# Fitting a nanobody to an EthD domain-containing protein

Target, an EthD domain-containing protein: MLRVSGGIGHRGAPPGGRTGLPARRYAARTFPWSPQMIKVSVMYPYRDGARFDHTYYSDTHMPLLSARMGAACLSYTVDKGISGGEPGSTPPYIGMCHIFCDSVEAFNGSFGPHAAEILADIANYTDLAPVMQISEVVVG

Starting nanobody: QLQLVESGGGLVQAGGSLRLSCTASGSTFYMGWFRQGPGKEREFVAVIIVSLGLTYYVDSVKGRFTISRDNAKNTLYLQMNSLKSEDTAVYYCAAFSTEGRAKLYWGKGTRVTVSS

The site combines a helical stretch of the target (F107 to A123), a loop (T126 to P130) and a strand bearing the hydrophobic M132 and I134. All structures and binding outcomes here come from predicted complexes and their computed interface scores, not from measurements.

Numbering is sequential along each chain, without an antibody scheme. Mutations are always in the nanobody, and each mutant is compared with the baseline, the best design so far.

## Y30H, L54I and T55S

Y30 rests on target A115 and L119, L54 meets target V104, F107 and I134, and T55 makes a backbone hydrogen bond to target N108. What do three fairly conservative mutations do?

Result: Predicted binding is reduced. No reliable pose emerges, and no single mutation can be blamed.

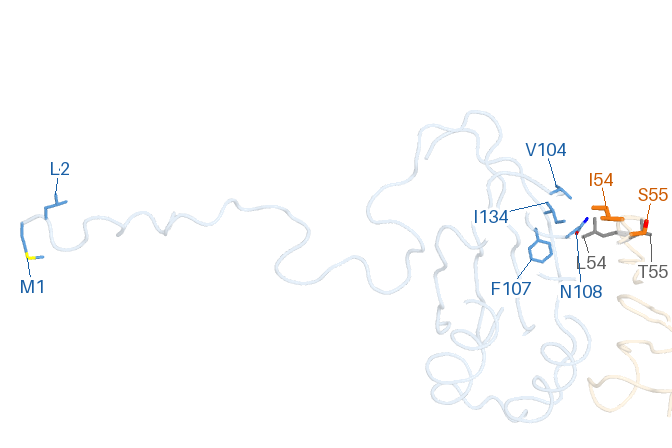
L54I and T55S near target V104, F107, N108 and I134, with old side chains gray, new ones orange and target residues blue. Each close-up shows one of several predicted models, with close polar atoms joined by dashes; some don't hold up in repeat predictions, and the text doesn't count them.

## I49V and L54Y

I49 grazes target F111, while L54 lies against target V104, F107 and I134. What if one shrinks and the other becomes aromatic?

Result: The mutant scores below the baseline, with an uncertain placement. Tyrosine may crowd the hydrophobic patch, though I49V could also contribute.

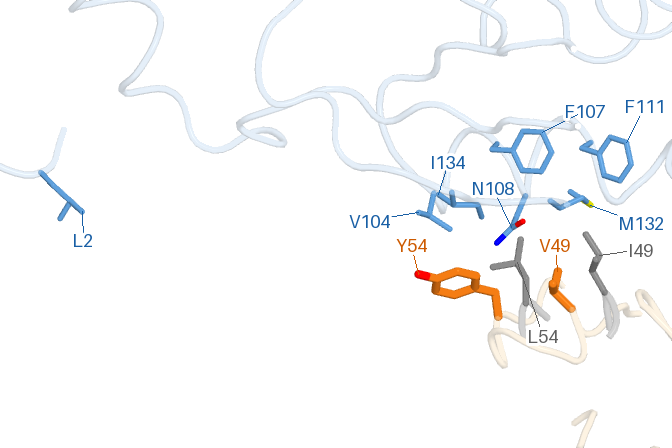
L54Y and I49V beside target V104, F107, F111 and I134.

## Y56L

Y56 lies across target N108, G109, G112 and P113. How does leucine compare?

Result: The modelled interface deteriorates, leaving no dependable pose. Glycines expose the helix backbone, which a flat ring probably covers better than a branched chain.

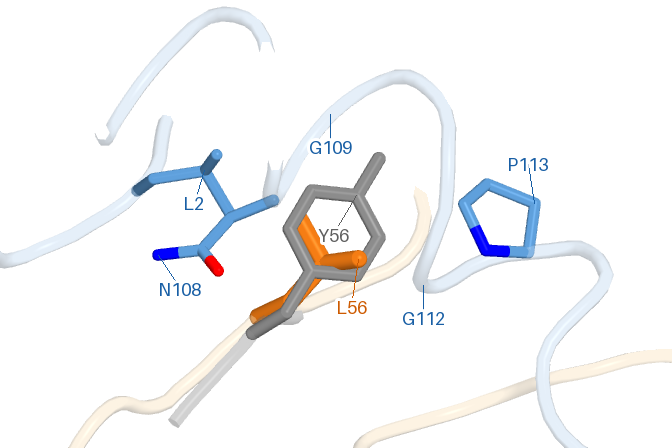
Y56L with target N108, G109, G112 and P113.

## F96I

F96 presses against target L119 and I122. What happens with a smaller hydrophobic residue?

Result: Predicted binding is essentially unchanged, and the baseline stays. I96 keeps only target L119. Nanobody F29 gains target M132 while nanobody T98 loses target A129, so the changes may offset each other.

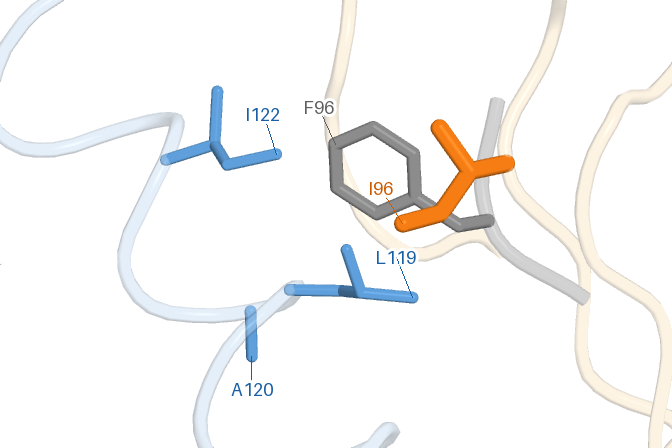
F96I near target L119, A120 and I122.

## Y30R, G53S and A102L

Y30 contacts target A115 and L119, G53 has no steady partner, and A102 meets target D127. How does a charge at 30 combine with bulk at 53 and 102?

Result: The combination is computed to be strongly unfavorable and cannot be placed reliably. Arginine may suit the nonpolar helix face poorly, but its effect is not isolated.

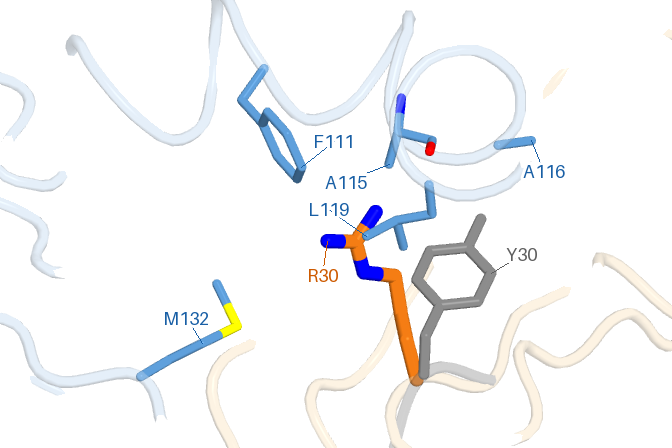
Y30R, laid onto the baseline pose, near target A115, A116 and L119.

## R101H

R101 only brushes target D127. What does a shorter, ring-shaped side chain change?

Result: The mutant scores about level with the baseline and is not kept. H101 rests on and hydrogen-bonds to target D127, and nanobody F29 gains target M132. Added contacts need not improve a prediction.

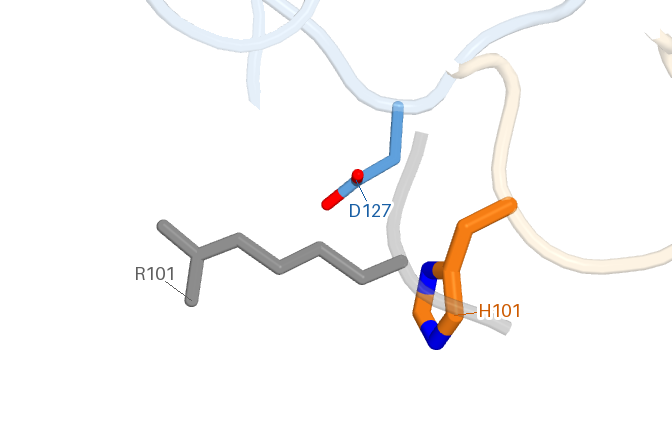
R101H beside target D127.

## Y56R

Y56 covers target N108, G109, G112 and P113. How does a long, charged side chain fare there?

Result: Predicted binding is reduced, and the pose is uncertain. Since leucine also falls short, this surface seems to prefer an aromatic ring.

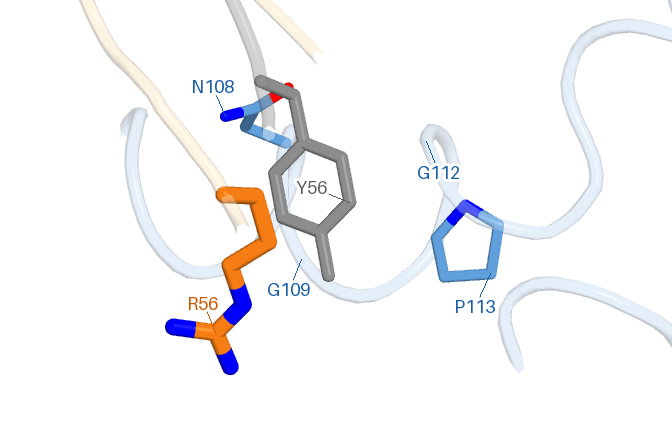
Y56R with target N108, G109, G112 and P113.

## L54R

L54 sits among target V104, F107 and I134, near the target's polar N108. What does arginine do here?

Result: The mutation is computed to be unfavorable, with no trustworthy pose. Isoleucine and tyrosine also appear in lower-scoring mutants, suggesting that both leucine's shape and its nonpolar character suit this patch.

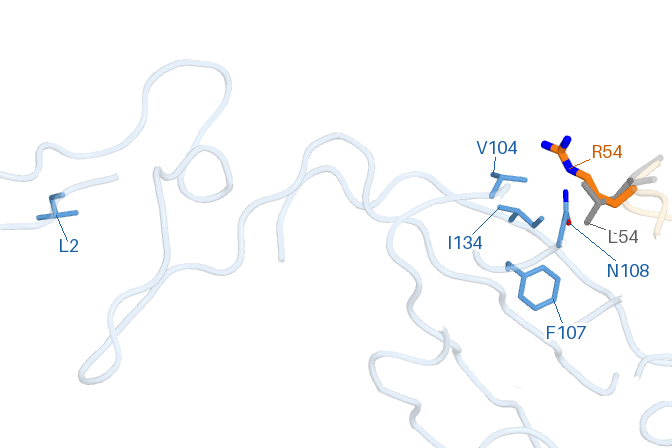
L54R near target V104, F107, N108 and I134.

## R101P

R101 makes glancing contact with target D127. What follows from exchanging its charge for proline's constrained backbone?

Result: The modelled interface improves greatly, and R101P enters the baseline. P101 itself only grazes target D127. Nanobody F29 and S51 gain target M132, nanobody F96 trades target I122 for A120, and nanobody F44 leaves target G112 and P113. Proline may help by shaping the binding loop.

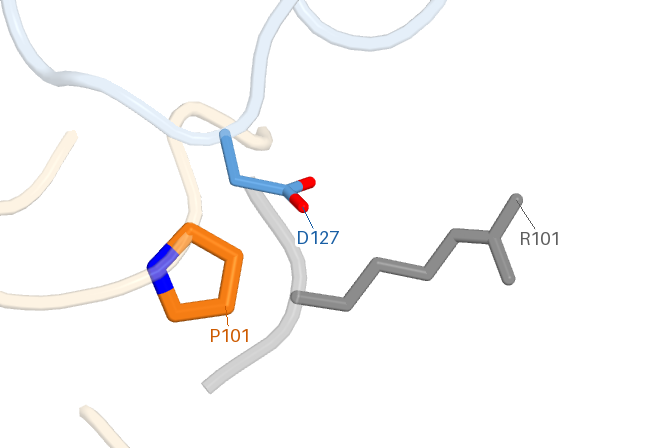
R101P beside target D127.

## T98L, P101R and L104E

T98, P101 and L104 lightly touch target A129, D127 and A116, respectively. What happens when all three change?

Result: The mutant scores far below the baseline and has no reliable pose. Undoing the proline probably contributes, although the new leucine and glutamate may carry their own costs.

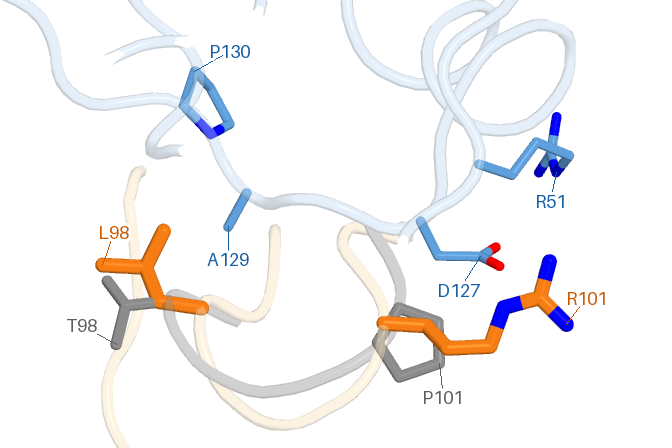
T98L and P101R, laid onto the baseline pose, near target D127, A129 and P130.

## F96Y

F96 now contacts target L119 and A120. What difference does a hydroxyl make?

Result: Predicted binding is sharply reduced. Y96 lies on target L119 and I122 without a hydrogen bond to the target. Despite gains elsewhere, nanobody F29, S51 and L52 lose target L119, M132 and Q133, respectively. The hydroxyl may be hard to accommodate in this pose.

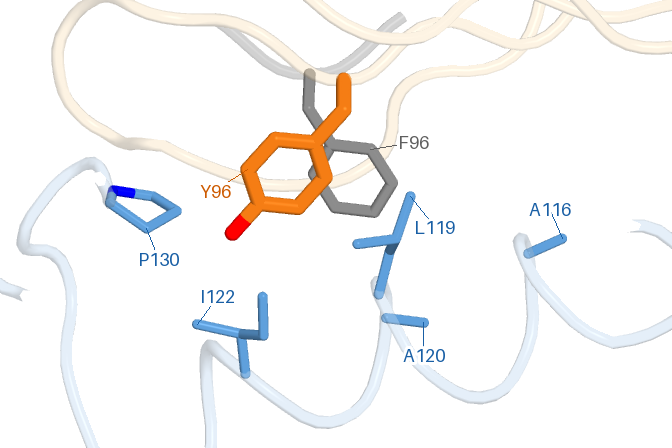
F96Y among target L119, A120 and I122.

## G53N and F96Y

G53 lacks a steady partner, and F96 meets target L119 and A120. How does tyrosine fare alongside an asparagine at 53?

Result: The modelled interface deteriorates markedly. N53 finds no partner. Y96 touches target L119 and I122 and hydrogen-bonds to the former's backbone, but nanobody L54 loses target F107 and N108, and nanobody S51 loses target M132. The bond apparently cannot compensate.

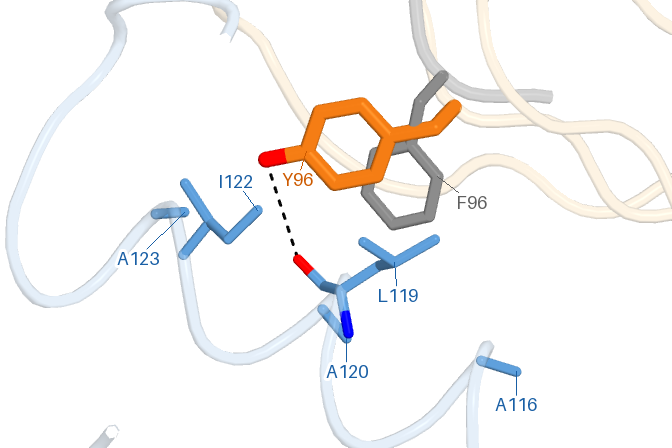
F96Y near target L119, A120, I122 and A123.

## F96Y and L104H

F96 rests on target L119 and A120, while L104 skims target A116. How does tyrosine fare alongside a histidine at 104?

Result: Predicted binding is greatly improved, and both mutations join the baseline. The pose shifts: Y96 contacts target I122, L128 and A129 and hydrogen-bonds to the target's L128 backbone, while H104 meets target A120. Nanobody F29, F44 and V47 gain target I122, A116 and L119, respectively, as some earlier helix contacts disappear.

Because F96Y alone is computed to be unfavorable, L104H makes the difference here, perhaps by favoring a pose where the hydroxyl reaches the target loop. L104H alone is untested.

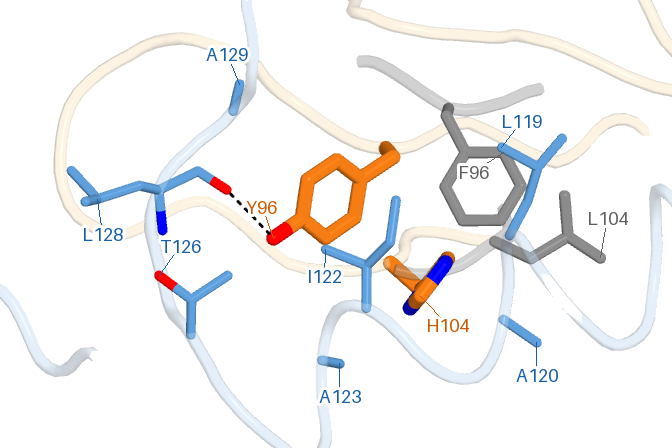
F96Y and L104H with target A120, I122, L128 and A129.

## T55K, T98Q and K103R

T98 sits against target A129, while T55 and K103 have no steady partners in this pose. What do larger polar side chains bring?

Result: The mutant scores above the baseline and replaces it. Q98 brushes target A129 and P130, K55 and R103 make no lasting contact, and nanobody L54 gains target I134. These contacts do not clearly explain the gain or single out a mutation.

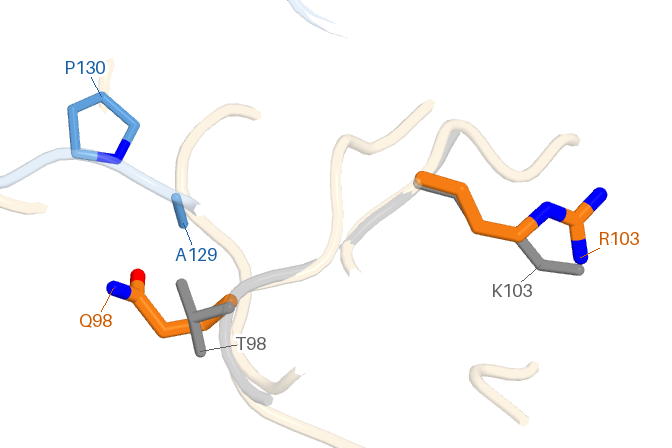
T98Q and K103R with target A129 and P130.

## K55T, Q98S and H104D

K55 has no steady partner, Q98 grazes target A129 and P130, and H104 contacts target A120. What if all three shrink?

Result: Predicted binding is about unchanged, so the baseline stands. T55 has no partner, S98 skims target A129, and D104 skims target A120 and A123. Nanobody A102 gains target D127 and A129, possibly balancing contacts lost by nanobody L54 and Y96. Histidine appears replaceable in this setting.

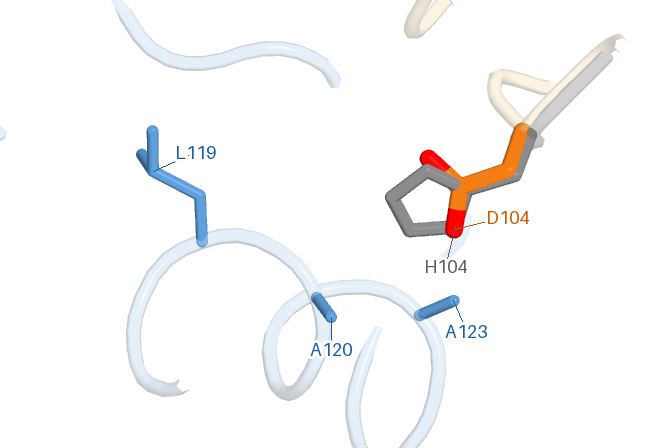
H104D near target L119, A120 and A123.

## Y96Q, P101G and H104E

Y96 contacts target I122, L128 and A129 and hydrogen-bonds to the target backbone at T126 and L128. P101 meets target D127, and H104 target A120. What happens when flexible residues replace these rings?

Result: The change is computed to be strongly unfavorable. Q96 and G101 retain only glancing contacts, and E104 has no steady one. Nanobody Q98 gains a hydrogen bond to the target's P130 backbone, but lost ring packing and loop stiffness probably outweigh it.

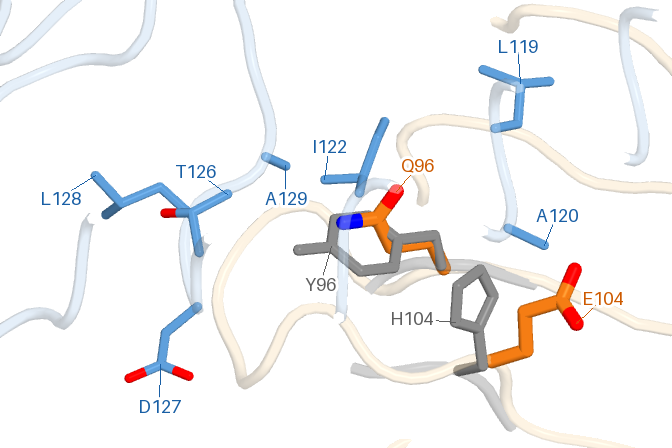
Y96Q and H104E near target A120, I122, T126, L128 and A129.

## What the target wants

The best design carries T55K, F96Y, T98Q, R101P, K103R and L104H. It scores far above the start, with a confidently predicted interface.

Final nanobody: QLQLVESGGGLVQAGGSLRLSCTASGSTFYMGWFRQGPGKEREFVAVIIVSLGLKYYVDSVKGRFTISRDNAKNTLYLQMNSLKSEDTAVYYCAAYSQEGPARHYWGKGTRVTVSS

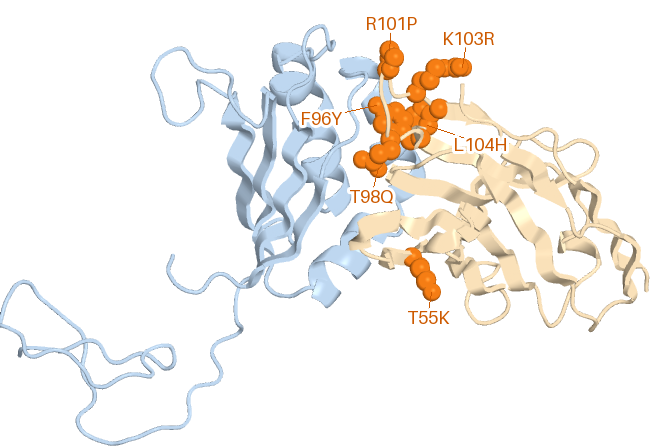
The final complex, with the target pale blue, the nanobody pale orange and mutated side chains as orange spheres.

The predictions favor two nanobody tyrosines. Y56 covers the target helix around F111, G112 and A115 and hydrogen-bonds to target N108. Y96 reaches from target I122 to the target loop's backbone, provided its setting suits it: it fares well with histidine at 104, or aspartate in one combination, but poorly with leucine.

They also favor proline at 101, beside a small A102 whose backbone bonds to that of target D127. Hydrophobic nanobody residues supply much of the rest: F29, I49, L52 and L54 cover the target strand at M132 and I134, while Y30, V47 and F44 meet target L119 or A116. Positions 55 and 98 appear to tolerate several polar residues.

The predictions argue against arginine at 54, leucine or arginine at 56, and removing the rings at 96, 101 and 104 together. They also caution against judging a mutation by a new hydrogen bond alone.